# A nanobody against prokineticin 2, one step at a time

The starting design is a 116-residue nanobody that sits against prokineticin 2 from Myotis bats, using its three binding loops (CDR1, CDR2 and CDR3) and part of its framework.

Target sequence: ACNDDFQCVGNTCCAVSIWIRGLRLCTPMGRAGDSCHPRSRKVPFFGRRMLHTCPCMPGLACSRAAVNRFVCLARK

Starting nanobody: QVQLQESGGGLVQAGGSLRLSCAASGNFLRHYGVGWYRQAPGKEREFVAGIINSGIYYADSVKGRFTISRDNAKNTVYLQMNSLKPEDTAVYYCAAYDLLTDEWYWGQGTQVTVSS

This is the structural model for those sequences.
């Protein structure tokens, strides 16, 4: 469990669990092909994240793949 | 939108194993958080196991005994249940969560009964 990004190490962020109400977990940053949210704040976020996923790994951007789908892809 | 269909439930003796399957149609599960919940009579529905992107999560009560996995080619998620206990008796529901719209989609449930 965690309250903010500073309690998470490596390439993780403190995201809201979809599984258990009231729980936040150190969650891996998005890898290529992972689902992402286009409005996710950069790591480290100094507040409490309200999203269930983390930003994409460095070198990847959260790109639109379809109308309601965003995925982490290499920048270019 | 996604439609979910569970299978694999049944009656098993304590210490036994079952494998639940959840097949999806309408959309690809790779775009959702997917998992399993269960509900025993007179109790609230509780989280069992889930997958979101590369993350895999388990409730403490099932850690080490249950394994969740996903086959994206078959658009299916599985729950391998080992070392079953009478306390695992419940209706097991497959669930999918759309990470962009915050909408939940649920299967109809499959009964798992573990006899002593």
């Amino acid at each position: 469990a965690c309250n903010d990004d500073f309690q998470c190490v490596g390439n993780t962020c403190c995201a809201v669990s979809i599984w258990i109400r009231g729980l936040r977990l150190c969650t891996p940053m998005g890898r290529a092909g992972d689902s992402c949210h286009p409005r996710s704040r950069k790591v480290p976020f100094f507040g409490r994240r309200m999203l269930h996923t983390c930003p994409c790994m460095p070198g990847l951007a959260c790109s639109r793949a379809a109308v309601n789908r965003f995925v982490c892809l290499a920048r270019k | 939108q996604v439609q979910l269909q569970e299978s694999g439930g049944g009656l098993v003796q304590a210490g036994g194993s079952l494998r639940l399957s959840c097949a999806a149609s309408g959309n690809f599960l790779r775009h959702y958080g997917v998992g399993w919940y269960r509900q025993a009579p007179g109790k609230e529905r509780e989280f069992v196991a889930g997958i979101i992107n590369s993350g895999i999560y388990y409730a403490d009560s099932v850690k080490g005994r249950f394994t969740i996995s996903r086959d994206n080619a078959k658009n299916t998620v599985y729950l391998q249940m080992n070392s079953l206990k009478p306390e695992d008796t419940a209706v097991y529901y497959c669930a999918a969560y759309d990470l962009l719209t915050d909408e939940w989609y649920w299967g109809q449930g499959t009964q798992v009964t573990v006899s002593s």

Numbering is sequential along each chain and follows no antibody scheme. Structures and outcomes alike come from computer prediction, and none has been confirmed by experiment.

The nanobody's Tyr37, Phe47, Ile52, Tyr57 and Trp104 gather around target Trp19, which lies in a hydrophobic loop between Ile18 and Ile20. CDR2 also reaches target Asp34 and Ser35, CDR1 meets target Arg69, and CDR3 spans the site from target Ile18 to Phe70. Each step alters the current lead, the best design so far, and is compared with it.

## CDR1 and CDR3

What does Asn27Tyr do in CDR1? The design ranks about the same, so the lead is unchanged. Neither the small amide nor the aromatic ring makes a lasting contact with the target.

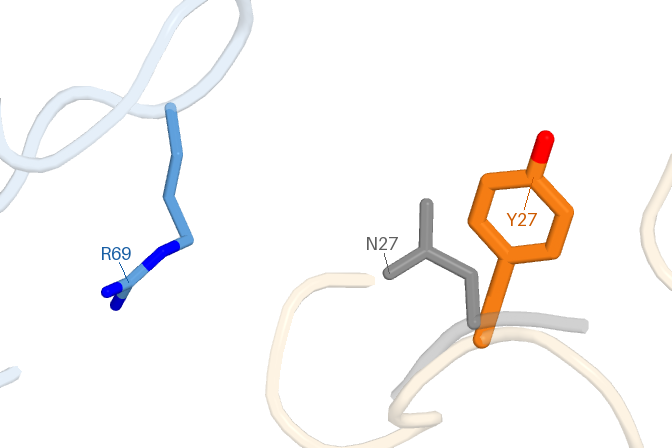
Asn27Tyr is shown with target Arg69, with the old side chain in gray, the new one in orange and the target in blue. Only one of the repeated predictions is pictured each time, with dashes for its possible hydrogen bonds; the discussion ignores those that don't recur across predictions.

How does Tyr97His fare in CDR3? It ranks level with the lead and is not kept. Histidine lies against target Ile18 and His52 as tyrosine does, but lacks the hydrogen bond to His52, and binder Leu100 loses touch with target Arg69. Neither contact seems essential.

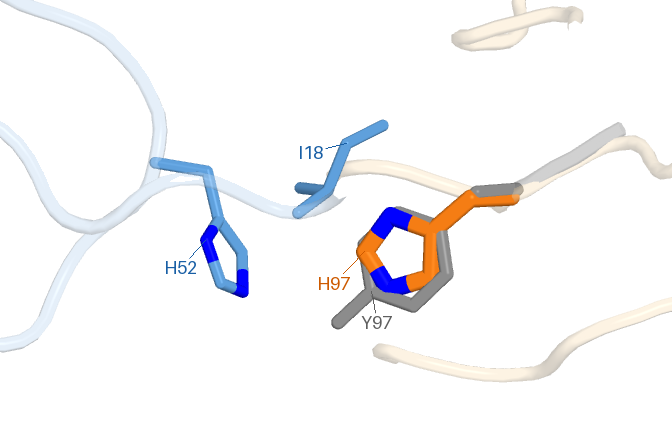
Tyr97His is shown with target Ile18 and His52.

What comes of Tyr97Phe/Leu100Ile in the same loop? The pair ranks better and becomes the current lead. Phe97 gives up the hydrogen bond but keeps its ring against target Ile18 and His52. Ile100 retains leucine's contacts with target His37, Asn68 and Phe70, though not Arg69. Shedding a hydroxyl may suit the nonpolar neighbor, or isoleucine's branching may fit better, but neither replacement is tested alone.

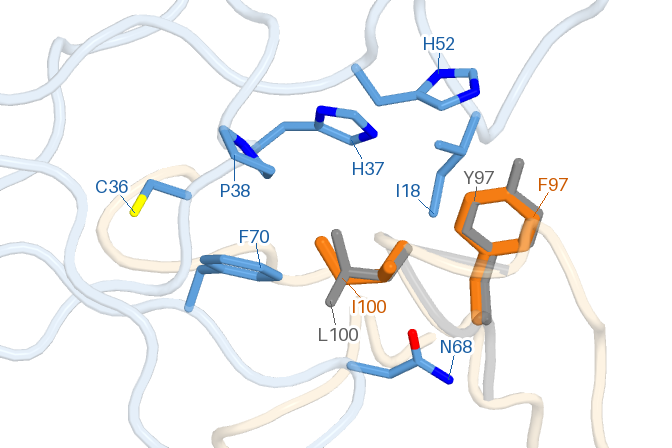
Tyr97Phe/Leu100Ile is shown with target Ile18, His37, His52, Asn68 and Phe70.

## CDR2

What happens with Asn53Pro? The nanobody is predicted to bind far more weakly, and the lead stands. Asn53 rests against target Asp34 and Ser35 and hydrogen-bonds to the Ser35 backbone. Proline cannot donate such a bond and restricts the loop's shape, either of which could matter, but the variant's placement is too uncertain to show new contacts.

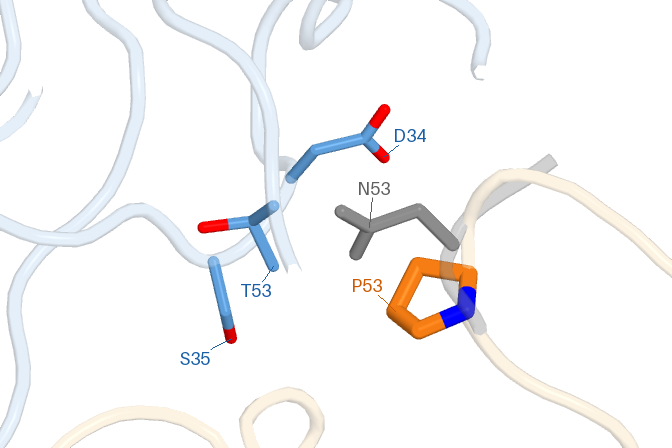
Asn53Pro is shown with target Asp34, Ser35 and Thr53.

How does Ile52Asn/Asn53Arg compare? It ranks far worse and is dropped. Arg53 forms a salt bridge with target Asp34 and keeps the bond to the Ser35 backbone, but Asn52 touches only target Ile18, where isoleucine also covers Trp19. Binder Tyr37 loses its hydrogen bond to the Trp19 backbone, and Ile100 leaves target Asn68 and Phe70. The new charge pair apparently cannot repay these losses.

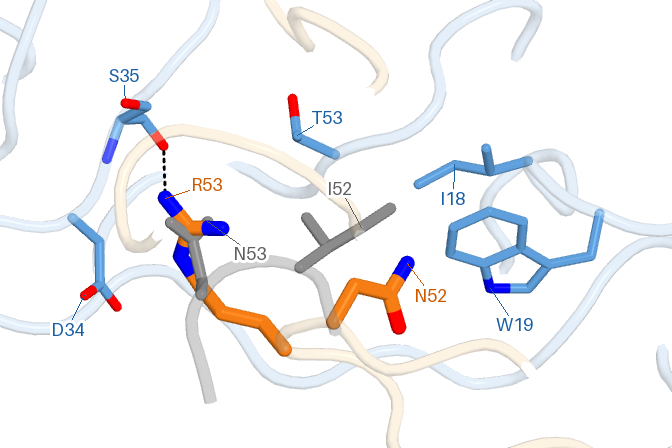
Ile52Asn/Asn53Arg is shown with target Ile18, Trp19, Asp34 and Ser35.

And Gly50Tyr/Asn53Leu? This pair is predicted to destabilize the complex greatly and is set aside. In the lead, Gly50 only grazes target Trp19, while Asn53 bonds to the target backbone. A ring at 50 might crowd Trp19, and leucine's side chain cannot hydrogen-bond, but the variant has no reliable modelled position to confirm either idea.

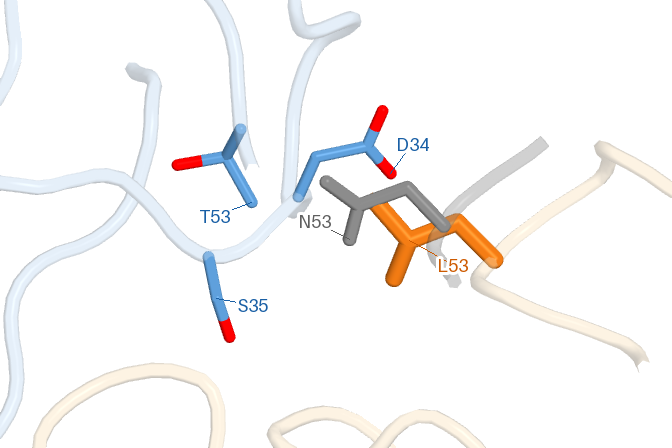
Asn53Leu is shown with target Asp34, Ser35 and Thr53.

## CDR1 and CDR3 across the target's loops

What is the effect of His31Thr in CDR1? It ranks worse, so histidine stays. His31 both leans on target Arg69 and hydrogen-bonds to it, whereas threonine keeps only the packing. Although the backbone of binder Arg30 gains a bond to target Ser35, the smaller side chain probably offers Arg69 too little.

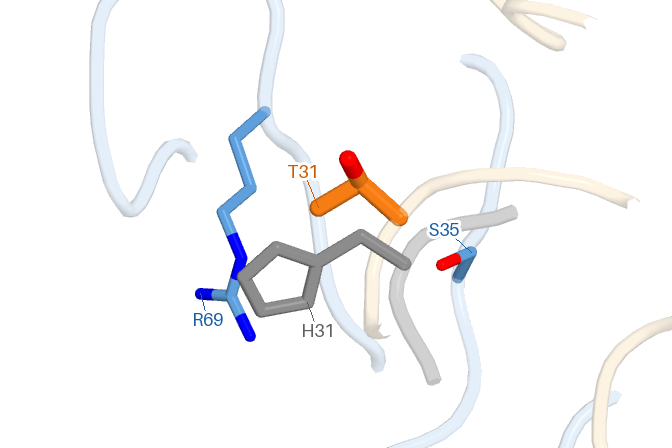
His31Thr is shown with target Ser35 and Arg69.

What does Gly33Ala change in the same loop? Predicted binding is essentially unchanged, and glycine remains. The added methyl settles against target Ile18 and Trp19, which glycine hardly reaches, and binder Leu99 also meets Ile18. There seems to be room for a methyl, but the extra contacts bring no clear benefit.

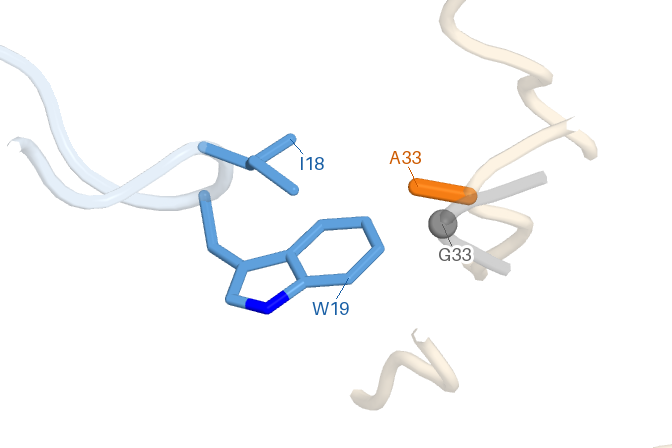
Gly33Ala is shown with target Ile18 and Trp19.

Where does Phe97Trp/Leu99Glu in CDR3 rank? It ranks far worse than the lead and is discarded. Trp97 keeps the contacts with target Ile18 and His52. Glu99 touches target Thr53 as leucine does, adds a hydrogen bond to it and reaches His37. The contacts do not explain the drop, though burying a charge or fitting a larger ring could be costly.

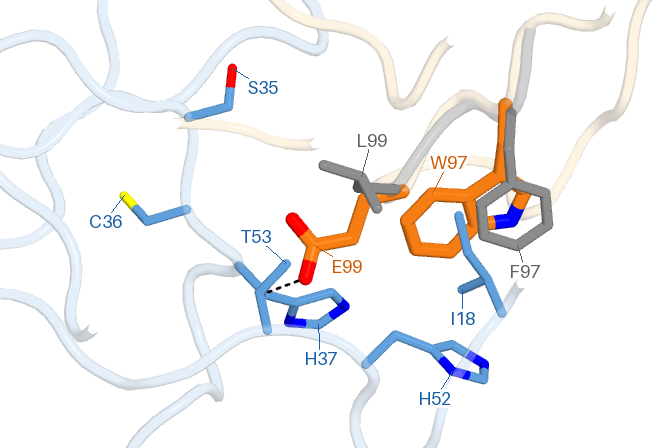
Phe97Trp/Leu99Glu is shown with target Ile18, His37, His52 and Thr53.

What about Val34Met/Leu99Ser, which spans CDR1 and CDR3? It is predicted to bind more weakly and is not adopted. Binder residue 34 only brushes target Trp19 in either form. Ser99 gives up leucine's packing on target Thr53 and scarcely reaches Ser35, while binder Ile100 loses target His37 and Phe70. Binder Ser54 gains contact with target Arg31, but the thinner CDR3 packing probably matters more.

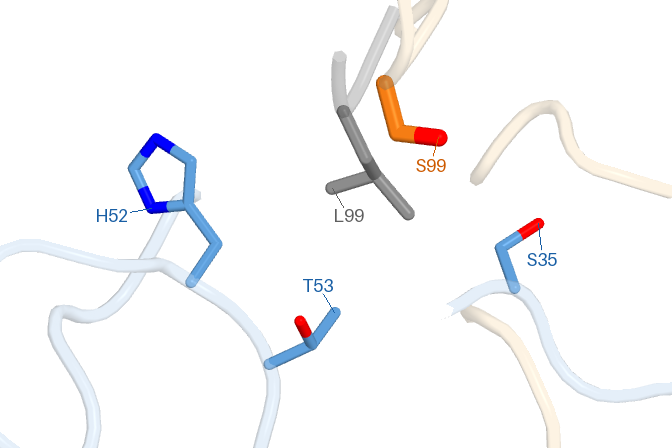
Leu99Ser is shown with target Ser35, His52 and Thr53.

How does the complex respond to Gly33Asp in CDR1? The replacement is predicted to destabilize it severely, so the lead holds. Unlike glycine, aspartate presses on target Ile18 and His52 and hydrogen-bonds to His52, and binder Leu99 gains target Ser35 and His37. Since alanine is tolerated here, the likely trouble is a larger, charged group beside the hydrophobic loop.

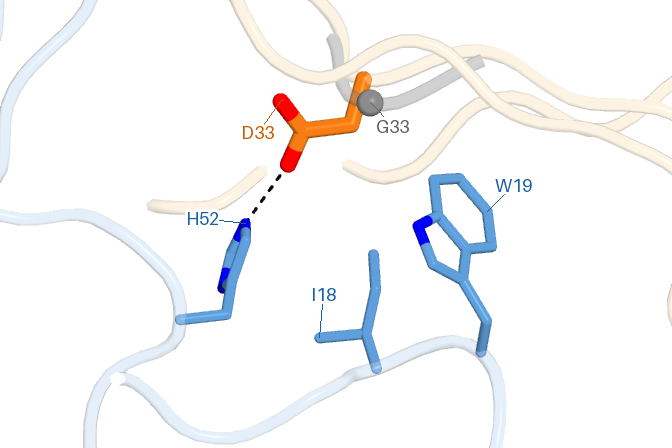
Gly33Asp is shown with target Ile18, Trp19 and His52.

What follows from His31Trp? The design ranks better and takes over as the current lead. Tryptophan forgoes histidine's hydrogen bond to target Arg69 but still lies against it and extends to Val71. Binder Arg30 gains hydrogen bonds with target Gly33 and Ser35, and binder Asp98 regains a salt bridge to Arg69 seen in the starting design. Taken with the threonine result, this suggests that a broad ring suits this target strand.

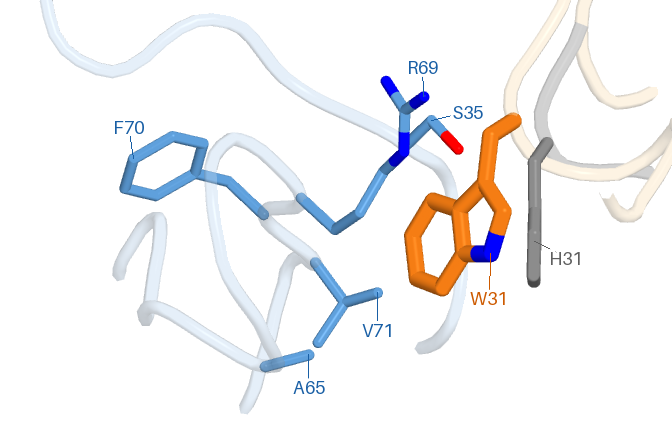
His31Trp is shown with target Ser35, Ala65, Arg69, Phe70 and Val71.

How does Leu99Ile fare in CDR3? It is predicted to bind more tightly and is carried forward in the lead. Leucine rests on target Thr53, while isoleucine also meets Ser35 and Cys36. The two have the same size and similar nonpolar character, so the gain probably comes from branching closer to the backbone.

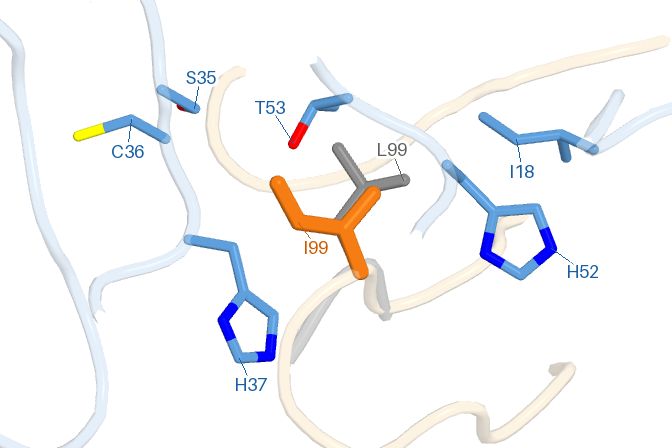
Leu99Ile is shown with target Ser35, Cys36 and Thr53.

## Binder positions 34, 99 and 100

What results from Val34Leu/Ile100Ser? The pair ranks far worse and is left behind. Binder residue 34 still only skims target Trp19. Ser100 trades packing on target His37, Asn68 and Phe70 for hydrogen bonds to Arg69 and the Asn68 backbone. Binder Tyr32 and Ser54 lose their bonds to target Arg69 and Arg31, respectively, and Ile99 leaves target Cys36. The new bonds appear to be a poor substitute for nonpolar bulk.

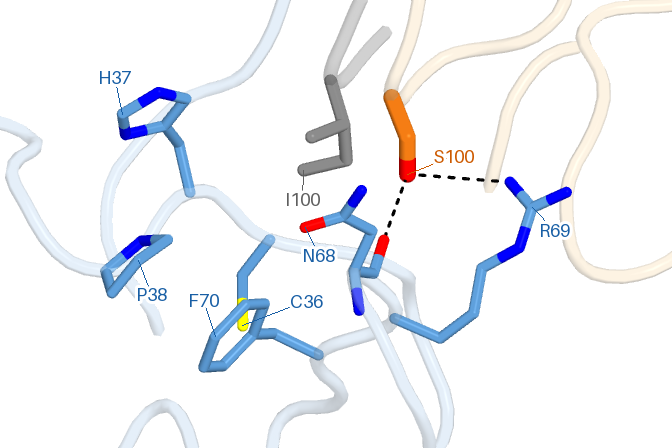
Ile100Ser is shown with target His37, Asn68, Arg69 and Phe70.

What does Ile100Gln do by itself? It ranks worse, and isoleucine stays. Glutamine still touches target Asn68 and bonds to the Cys36 backbone, but loses His37 and Phe70. The same Tyr32 and Ser54 bonds disappear, as does binder Ile52's contact with target Ile18. This single replacement supports a preference for a hydrophobic side chain at 100.

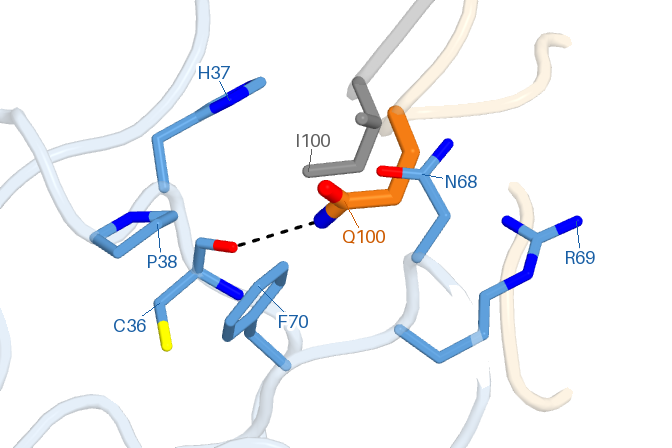
Ile100Gln is shown with target Cys36, His37, Asn68 and Phe70.

How does Val34Tyr/Ile99His turn out? It is predicted to bind much more weakly, leaving the lead in place. Tyr34, like valine, hardly touches target Trp19. His99 keeps target Cys36 and Thr53, exchanges Ser35 for His37 and bonds to the Cys36 backbone, while binder Arg30 loses its bond to Ser35. These shifts do not readily explain so large a drop, though either ring might fit poorly.

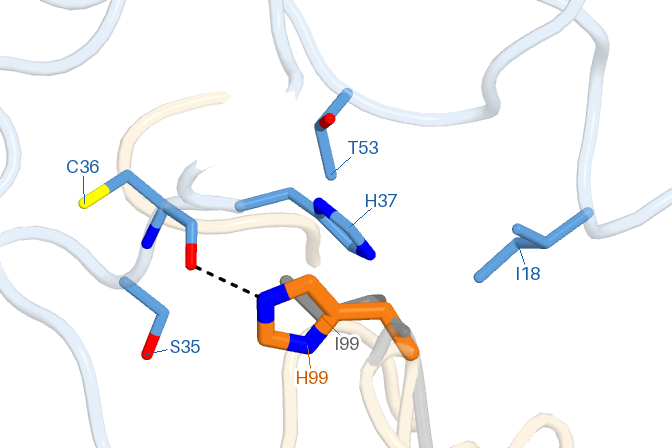
Ile99His is shown with target Ser35, Cys36, His37 and Thr53.

## Around target Arg69 and Leu25

What happens with Tyr32Asn/Tyr57Asn, in CDR1 and CDR2? The design ranks worse, so both tyrosines remain. Asn32 loses the hydrogen bond to target Arg69, and Asn57 keeps target Trp19 but not Leu25. Binder Ile52 also leaves Trp19, while binder Trp31 gains target Ala65 and takes over Arg30's backbone bond to Ser35. The shorter side chains probably lack the necessary reach.

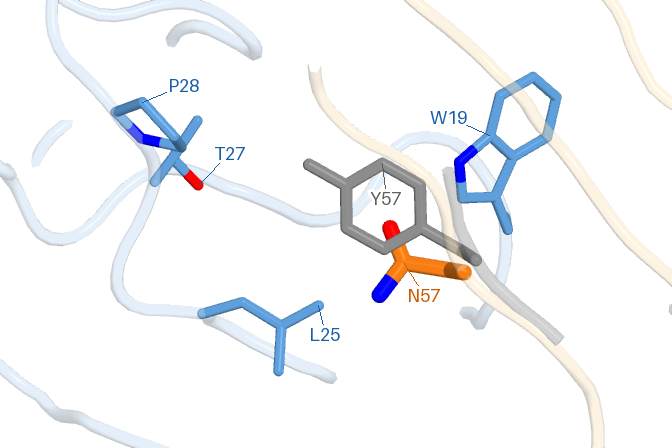
Tyr57Asn is shown with target Trp19, Leu25, Thr27 and Pro28.

What is the outcome of Trp31His/Ile100Ser? It is predicted to destabilize the complex strongly and is not kept. His31 touches target Arg69 but not Val71, and Ser100 replaces isoleucine's packing with a bond to the target's Asn68 backbone. Binder Tyr37 gains packing on target Trp19, but Tyr32 and Ser54 again lose their hydrogen bonds and Ile99 leaves target Cys36. Earlier steps suggest that both replacements contribute.

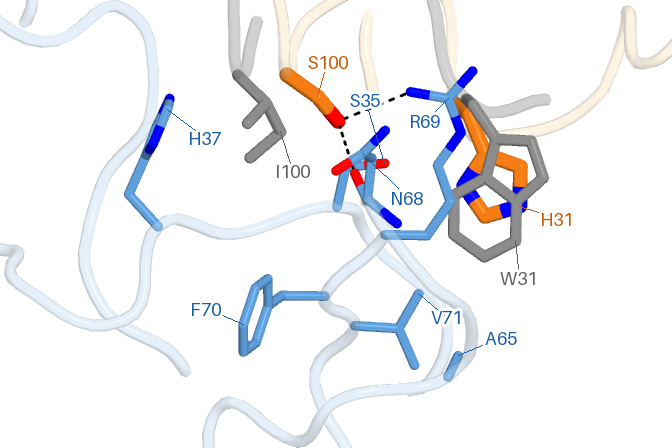
Trp31His/Ile100Ser is shown with target His37, Asn68, Arg69, Phe70 and Val71.

Where does Trp31Asn/Asp98Trp stand? It ranks worse, and the lead is unchanged. Asn31 touches and hydrogen-bonds to target Arg69 but misses Val71. In CDR3, Trp98 lies against target Asn68 and Arg69 and bonds to the Asn68 backbone, at the cost of the salt bridge. Binder Arg30 and Tyr32 lose their hydrogen bonds, and Arg30 comes close to Arg69, where the like charges may repel.

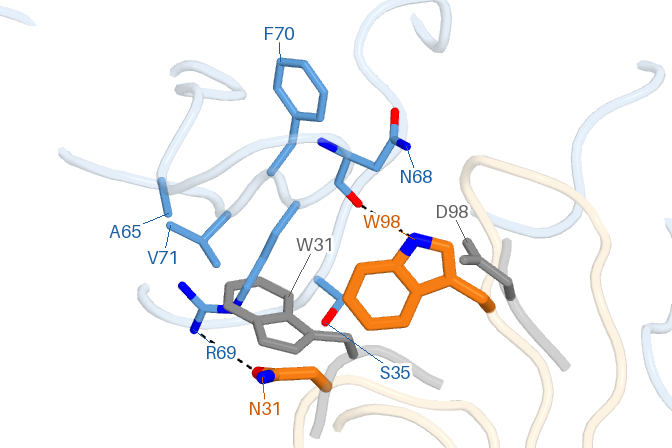
Trp31Asn/Asp98Trp is shown with target Asn68, Arg69 and Val71.

## The interface as a whole

The best design carries His31Trp/Tyr97Phe/Leu99Ile/Leu100Ile. It ranks far better than the start, and its interface is predicted with confidence.

Final nanobody: QVQLQESGGGLVQAGGSLRLSCAASGNFLRWYGVGWYRQAPGKEREFVAGIINSGIYYADSVKGRFTISRDNAKNTVYLQMNSLKPEDTAVYYCAAFDIITDEWYWGQGTQVTVSS

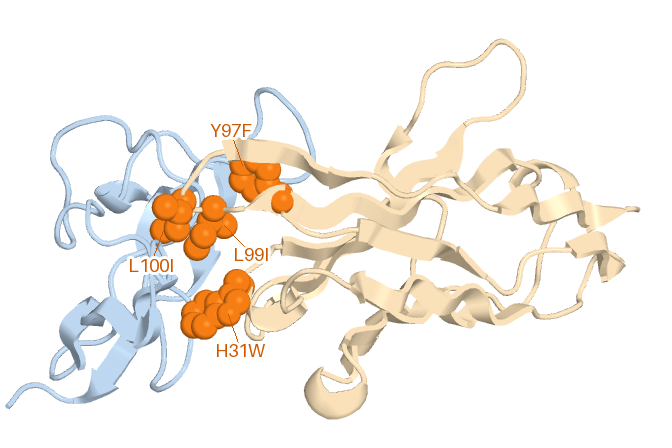
The final complex is shown with the target in pale blue, the nanobody in pale orange and the side chains that differ from the start as orange spheres.

What does this target want from a binder? The predictions favor well-fitted nonpolar surfaces: a broad ring at binder position 31 over target Arg69 and Val71, isoleucine at 99 against target Ser35, Cys36 and Thr53, and a branched hydrophobic residue at 100 against target His37, Asn68 and Phe70. Binder Phe47, Ile52, Tyr57, Phe97 and Trp104 cover the target's loop around Ile18 and Trp19.

The favored design also keeps its polar anchors, with binder Asn53 and Tyr37 bonded to the target backbone, and Asp98 and Tyr32 paired with target Arg69. Binder position 33 is best left small and uncharged. The predictions disfavor proline at 53 and designs with polar or charged residues at 99 or 100, even when those residues form new hydrogen bonds.